# A nanobody against a Dyadobacter sigma-70 region 2 protein

The starting design is a 124-residue nanobody (VHH) that has no reliably predicted position on its target, an RNA polymerase sigma-70 region 2 domain-containing protein from Dyadobacter. Structures and outcomes here all come from computer prediction, with nothing measured in the lab.

Target sequence, possibly one domain of the protein: MHGTVVVITLGHSHSYMRDEFHFTQQQLELGLKANQRAAFEYFYDLHSPALYGIICKIVPDREKASEILQEAFIEFWQKIRLYDAKSGTIFRWALHIARRIAMERAKDKLPVT

Starting design: DVQLVESGGGLVQPGGSLRLSCAYSGSTVFIISIDWYRQAPGKERELVAGIGILDDDDADSTNYADSVKGRFTISRDSAKNTVYLQMNSLKPEDTAVYYCNARWAFRSIRADYWGQGTQVTVSS

Predicted complex (target, then binder):
Amino acid sequence: MHGTVVVITLGHSHSYMRDEFHFTQQQLELGLKANQRAAFEYFYDLHSPALYGIICKIVPDREKASEILQEAFIEFWQKIRLYDAKSGTIFRWALHIARRIAMERAKDKLPVT
Amino acid sequence: DVQLVESGGGLVQPGGSLRLSCAYSGSTVFIISIDWYRQAPGKERELVAGIGILDDDDADSTNYADSVKGRFTISRDSAKNTVYLQMNSLKPEDTAVYYCNARWAFRSIRADYWGQGTQVTVSS
Repeated sequence: MHGTVVVITLGHSHSYMRDEFHFTQQQLELGLKANQRAAFEYFYDLHSPALYGIICKIVPDREKASEILQEAFIEFWQKIRLYDAKSGTIFRWALHIARRIAMERAKDKLPVT
Repeated sequence: DVQLVESGGGLVQPGGSLRLSCAYSGSTVFIISIDWYRQAPGKERELVAGIGILDDDDADSTNYADSVKGRFTISRDSAKNTVYLQMNSLKPEDTAVYYCNARWAFRSIRADYWGQGTQVTVSS
């Protein structure tokens, strides 16, 4: 019944420590605005897959979409102080930025590849 | 929104000394290095000295261009978010605009930030 105790400290939990941080929306907001490393890492891990997927619907070239996602995250970190929770969630705010960049790149001539 | 403000430039005689300051602010959590560059009129911008910003450790790494080794010293005051360039034994060929650069890195994402520069003039 109790063979479970031995394994937990041998490290798989350490490899997921950042993935196991659970910010509430408010905690994430405060952490990002306070320049907390853990908040930035949590935000990236939580939202980058969905943001990438939305970018890909606008710019199907996967290499280009990856570049757009990187540009978007730089802008998120530059502009987090402009985010106002009364306007919606951080994800919605980030999505507006990511979609704008993707649409700008879609108006540029796509690579012929 | 990383901001860099250089100060401490001026006019100095050959053999003199100046100390430049680079105050960095804003979203600084992922800055991995602060470097000094200089650009003389008609020349390309060149690296002068660099300092790596490690996490909480105080084992900063430094590097220098060959032309300034032994004369210039780069240092950091982490409490003030400021990097200094102590310039001794100044020569006329050190005359340039000196720029502070912050290299920002997060995951595979890279960005550079530049200050507006401070003039250093070494002349009789």

Numbering is sequential along each chain and follows no antibody scheme. Each trial modifies the reference, the best design so far, and is compared with it.

## The CDR1 and CDR3 loops

Trial 1 pairs F30G in CDR1 with R107F in CDR3 and is computed to be unfavorable. One loop loses a ring while the other trades a charge for one. Neither design has a dependable pose, so contacts cannot explain the result.

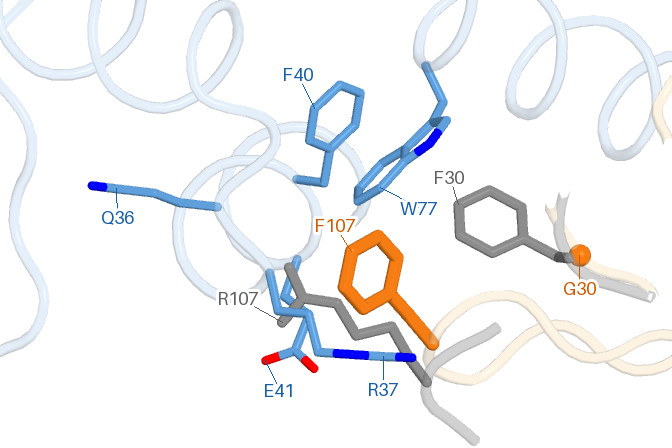
F30G and R107F near target Q36, R37, F40, E41 and W77, with the old binder laid onto the new pose, old side chains gray, new ones orange and target residues blue. In every panel, a dashed line is a polar contact in that particular model; the description keeps to bonds found in a majority of the models.

Trial 2, F30Y, gives a predicted loss. The replacement adds only a hydroxyl, but the binder's placement remains too uncertain to say what that group meets.

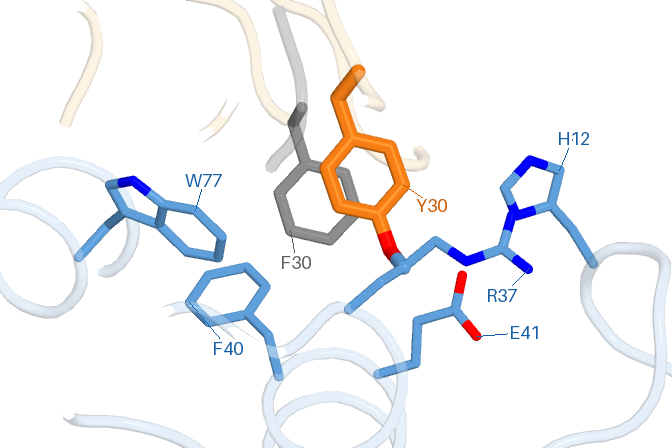
F30Y with target H12, R37, F40, E41 and W77.

In trial 3, A111S leaves the prediction essentially unchanged. A small polar side chain at this CDR3 position does not settle the pose, and the starting design remains the reference.

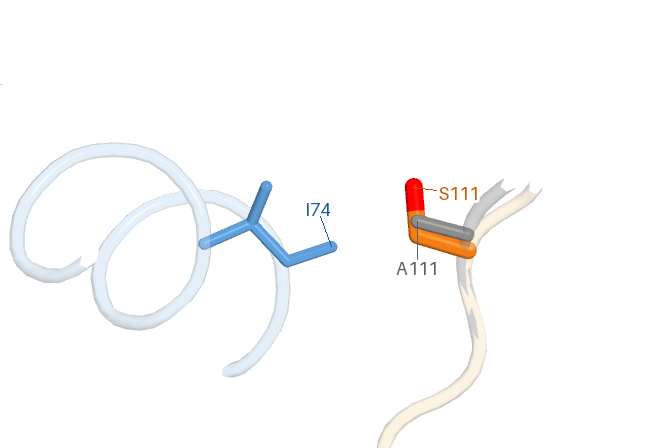
A111S beside target I74.

Trial 4 combines S27N in CDR1 with W104F in CDR3 and is predicted to bind far more tightly. A well-defined pose appears on a mostly helical face of the target. Binder N27 rests against target N35 and W77, hydrogen bonding to N35 and to the backbone of W77. Binder F104 sits on the hydrophobic patch of target F73, I74 and W77.

Asparagine may reach polar partners that serine cannot, and phenylalanine may fit where tryptophan is too bulky, but the two effects cannot be separated. Both replacements enter the reference.

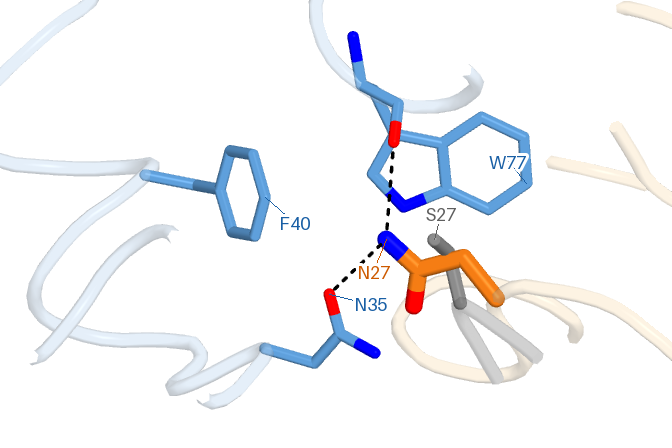
S27N with target N35, F40 and W77.

## Around the target's helical face

Trial 5, R107N, produces a large predicted loss. Binder R107 lies along target Y44 and forms a salt bridge with target D45. The shorter, neutral asparagine only grazes Y44 and has no salt bridge, which suggests that reach and positive charge matter here.

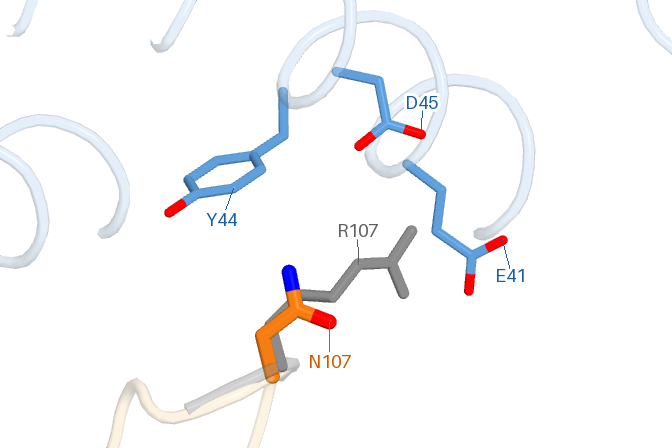
R107N with target E41, Y44 and D45.

Trial 6 makes F30E and F106I together and is computed to be strongly unfavorable. In the reference, binder F30 contacts target R37, F40 and W77, while F106 in CDR3 contacts target E41, Y44 and F73. With both rings gone, the binder can no longer be placed reliably. Either replacement, or both, could be responsible.

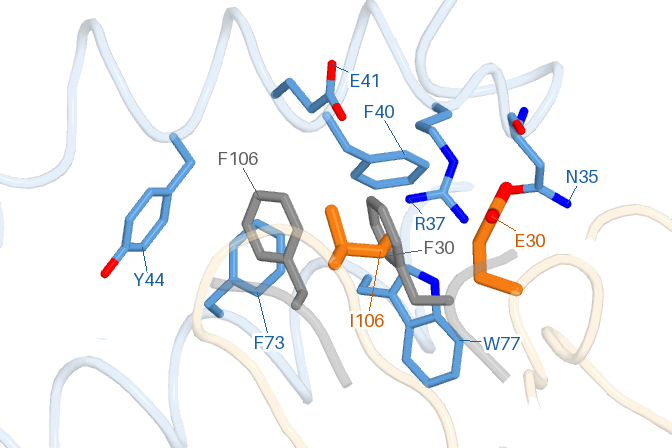
F30E and F106I laid onto the earlier design's pose, near target R37, F40, E41, Y44, F73 and W77.

R110M, in trial 7, is predicted to be neutral and is not kept. This CDR3 arginine only brushes target I74, and methionine finds no lasting contact, so the position seems peripheral. Binder R107 also loses its packing against target Y44, at no evident net cost.

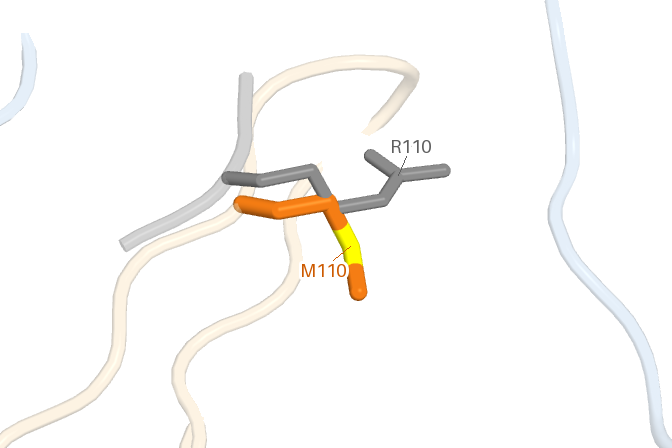
R110M, with no target residue near enough to draw.

Trial 8 joins F30Y to Y113R and is predicted to bind much more weakly. It alters the CDR1 ring that meets target R37, F40 and W77, and removes the CDR3 tyrosine that hydrogen bonds to target Q78. The pose becomes uncertain, leaving no new contacts from which to divide the blame.

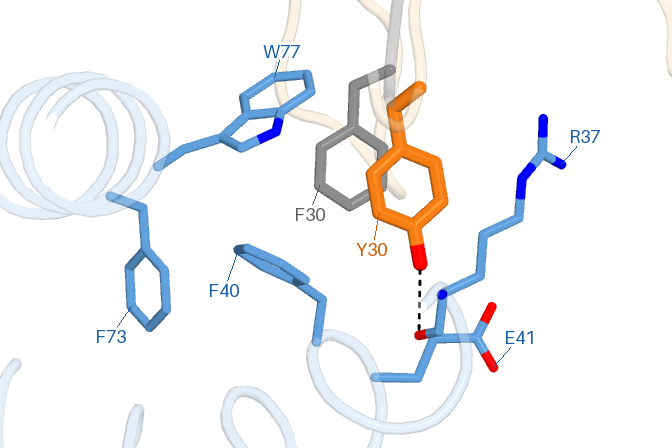
F30Y among target R37, F40, E41, F73 and W77.

In trial 9, F104Y brings a large predicted loss. The binder's phenylalanine lies against target F73, I74 and W77, whereas the tyrosine variant has no trustworthy pose. A likely reason is that this nonpolar patch offers a hydroxyl neither room nor a hydrogen bond partner.

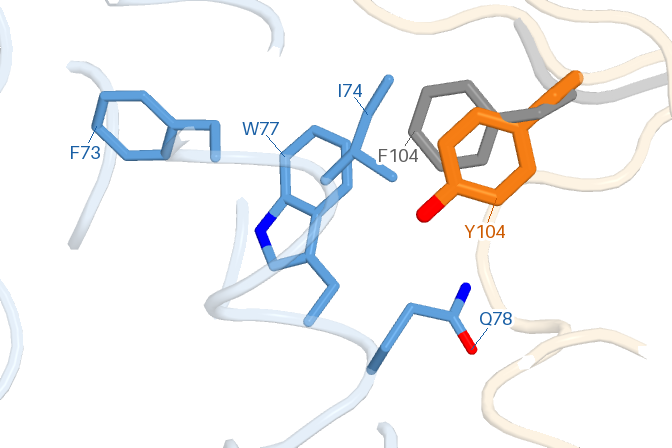
F104Y with target F73, I74, W77 and Q78.

## The rim near target R37 and I74

Trial 10, D55Q in CDR2, makes no appreciable predicted difference. Aspartate and glutamine both make only glancing contact with target R37, so the negative charge appears to add little in this design. The reference keeps D55.

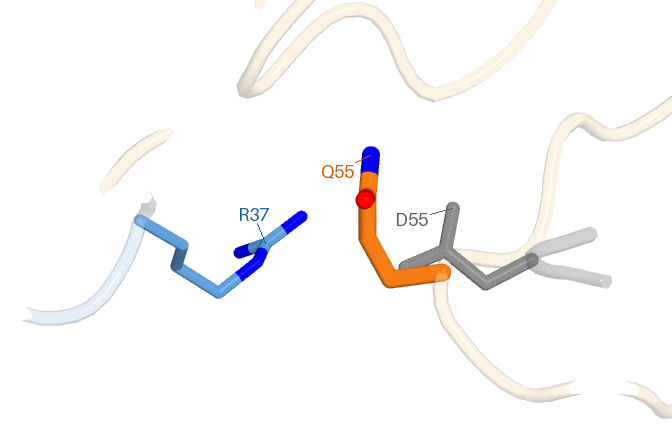
D55Q beside target R37.

Trial 11 introduces A111W and is computed to be favorable. The binder's alanine scarcely reaches target I74, while tryptophan covers both I74 and W77. Binder V29 also gains contact with target N35, although binder F104 loses contact with target F73. The large ring probably buries hydrophobic surface that neither alanine nor serine can span. W111 joins the reference.

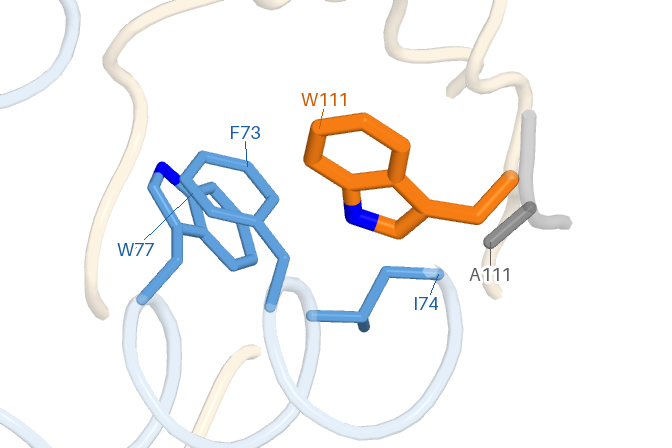
A111W with target F73, I74 and W77.

## CDR1 against target R37, F40 and W77

Trial 12 tests F30E alone, and the result is a large predicted loss. The binder gives up the ring that lies against target R37, F40 and W77, and its pose is no longer clear. Although an arginine is nearby, the cost of placing a carboxylate beside two aromatic residues probably outweighs any charge attraction.

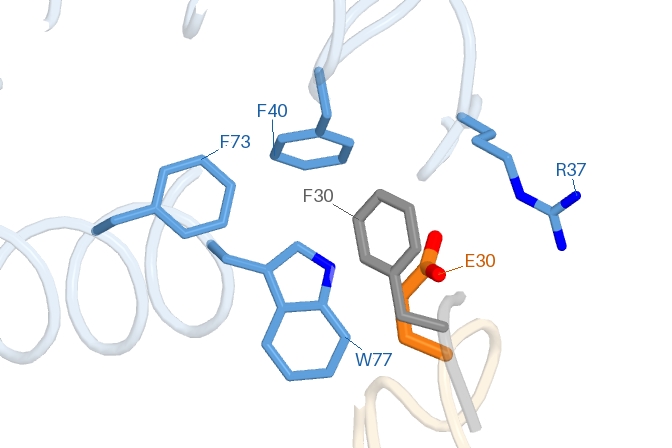
F30E with target R37, F40, F73 and W77.

With F30Q, trial 13 is predicted to bind far more weakly. Glutamine still touches target R37 and W77 and hydrogen bonds to R37 and the target backbone at N35, but it loses target F40. The pose shifts: binder A105, F106 and R107 gain contacts with target R37, F40 and E41, respectively. Binder V29 loses its packing against target R37 and its backbone hydrogen bond to target W77. The new polar contacts apparently cannot replace the ring's fit.

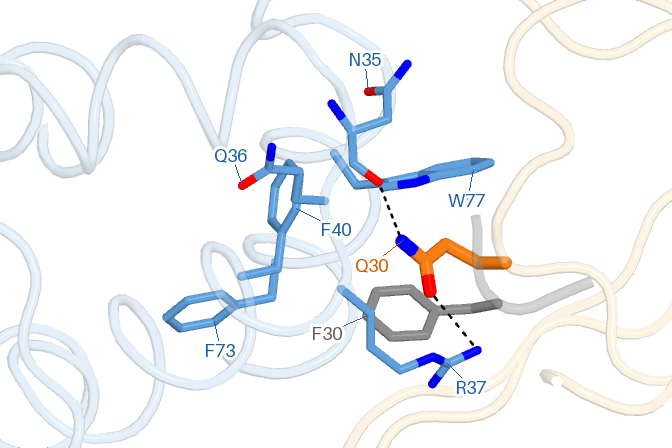
F30Q with target N35, Q36, R37, F40, F73 and W77.

Trial 14 applies F30Y to the current reference and is computed to be unfavorable. Tyrosine retains the contacts with target R37, F40 and W77 and adds a hydrogen bond to the backbone of R37. Binder F106 gains contact with target F40, and binder R107 forms a salt bridge with target E41. These contacts do not explain the loss, though keeping a ring may be why it is milder than with glutamate or glutamine.

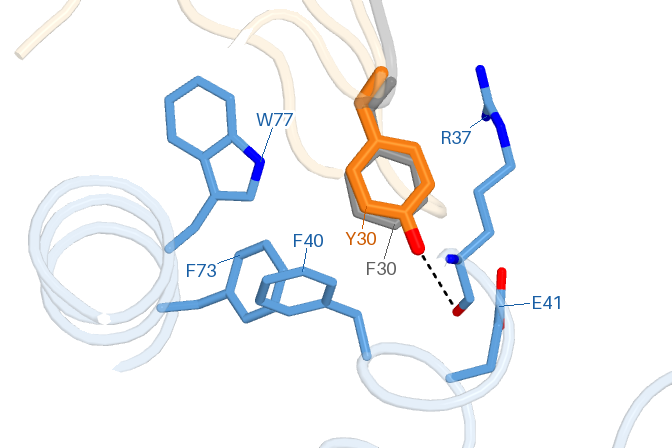
F30Y beside target R37, F40, E41, F73 and W77.

## Hydrophobic contacts at target Y44 and F40

In trial 15, I109L in CDR3 gives a large predicted loss. Isoleucine spans target Y44, Q70, F73 and I74, while leucine keeps only Q70 and F73. The two side chains are alike in size and hydrophobicity, so the position of the branch probably determines the fit.

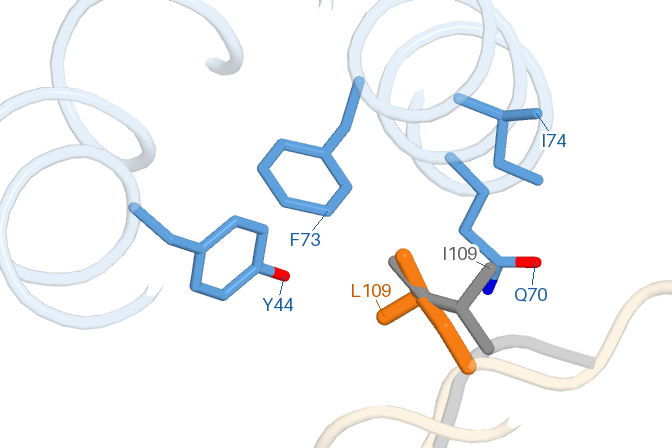
I109L among target Y44, Q70, F73 and I74.

Trial 16, F30I, is computed to be strongly unfavorable. Isoleucine meets target R37 and W77 but misses F40. The neighboring binder residues gain and lose the same contacts as with glutamine, and binder F106 also comes away from target F73. Hydrophobicity alone seems insufficient without the reach and flat face of a ring.

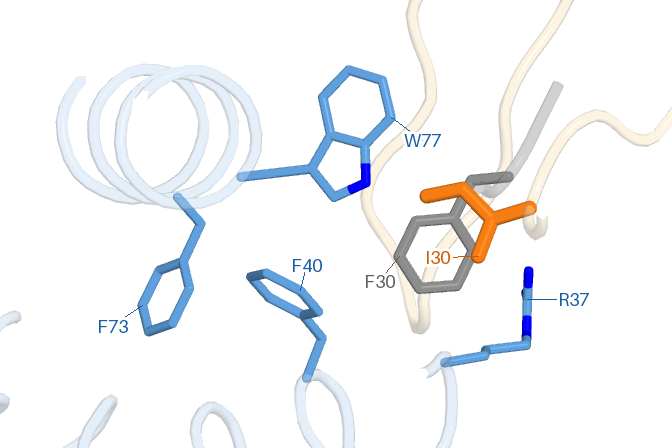
F30I with target R37, F40, F73 and W77.

## The loops flanking target W77

Trial 17 makes Y113F and is predicted to bind more tightly. The binder's tyrosine touches target W77 and hydrogen bonds to target Q78. Phenylalanine gives up that bond and settles against target I74, W77 and Q78.

Binder framework residue V2 gains packing and a backbone hydrogen bond with target Q78, and binder I31 reaches target W77 as binder W111 leaves it. Removing the hydroxyl may let this edge of the interface close more snugly. F113 is carried forward.

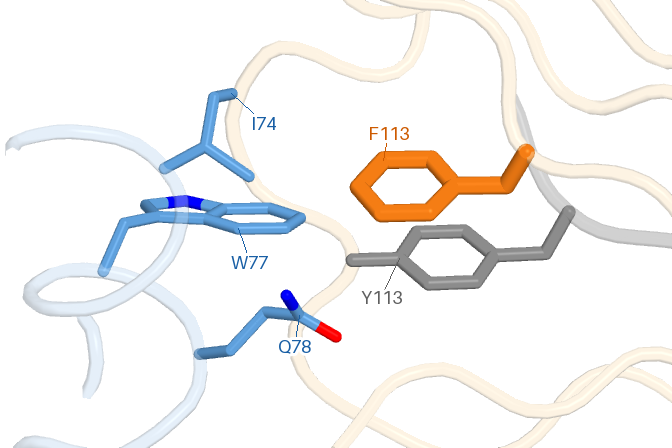
Y113F with target I74, W77 and Q78.

F113I, in trial 18, is a predicted loss. Isoleucine keeps target W77 but loses I74 and Q78, suggesting that it takes a ring to span them. Binder V2, V29 and I31 lose packing with target Q78, N35 and W77, respectively. A new backbone hydrogen bond from binder D1 to target Q78 and new contacts from binder V29 to target F40 and W77 do not compensate.

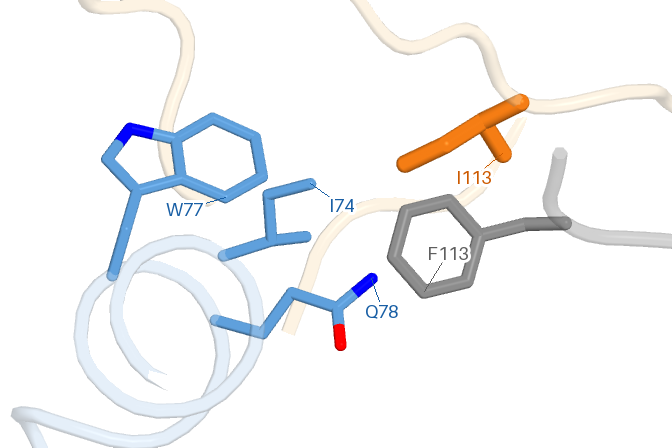
F113I beside target I74, W77 and Q78.

Trial 19, F30D, is predicted to bind much more weakly. The ring against target R37, F40 and W77 is removed, and no dependable pose remains. As with glutamate, a negative charge seems poorly suited to this largely aromatic site.

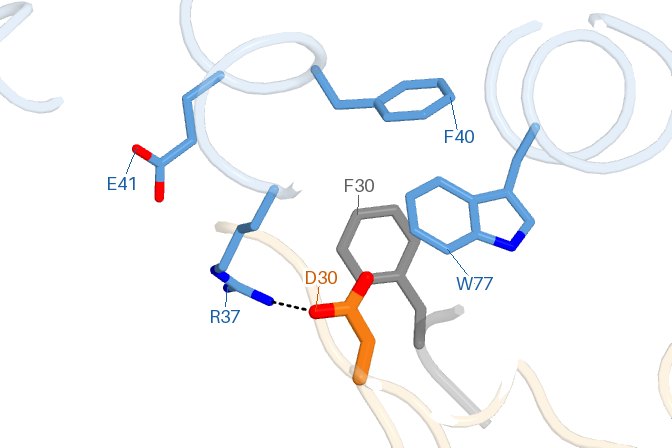
F30D with target R37, F40, E41 and W77.

## The whole interface

The best design comes from trial 17 and carries S27N, W104F, A111W and Y113F. Its interface is confidently modelled, and it is predicted to bind far more tightly than the starting design.

Final design: DVQLVESGGGLVQPGGSLRLSCAYSGNTVFIISIDWYRQAPGKERELVAGIGILDDDDADSTNYADSVKGRFTISRDSAKNTVYLQMNSLKPEDTAVYYCNARFAFRSIRWDFWGQGTQVTVSS

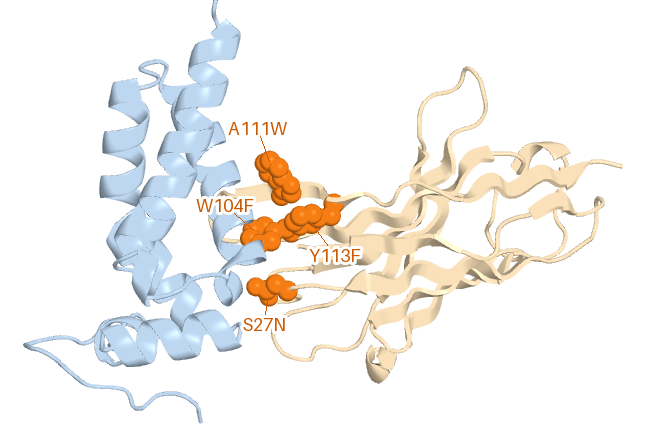
The final complex, with the target pale blue, the binder pale orange and side chains that differ from the start as orange spheres.

The predictions favor closely fitted hydrophobic side chains over target F40, Y44, F73, I74 and W77. On the binder, that means phenylalanine at 30, 104 and 113, isoleucine at 109 and tryptophan at 111. Binder R107 adds a long, positive side chain that pairs with target D45. Binder N27 supplies hydrogen bonds to target N35 and W77, and binder F106 adds aromatic packing, though neither is tested alone. Binder positions 55 and 110 each tolerate the one replacement tried.

The predictions disfavor acidic, polar or aliphatic substitutes for binder F30, and tyrosine in place of phenylalanine at 30, 104 or 113. They also disfavor asparagine at 107, leucine at 109 and isoleucine at 113. On this surface, keeping the nonpolar fit is expected to serve better than trading it for extra hydrogen bonds.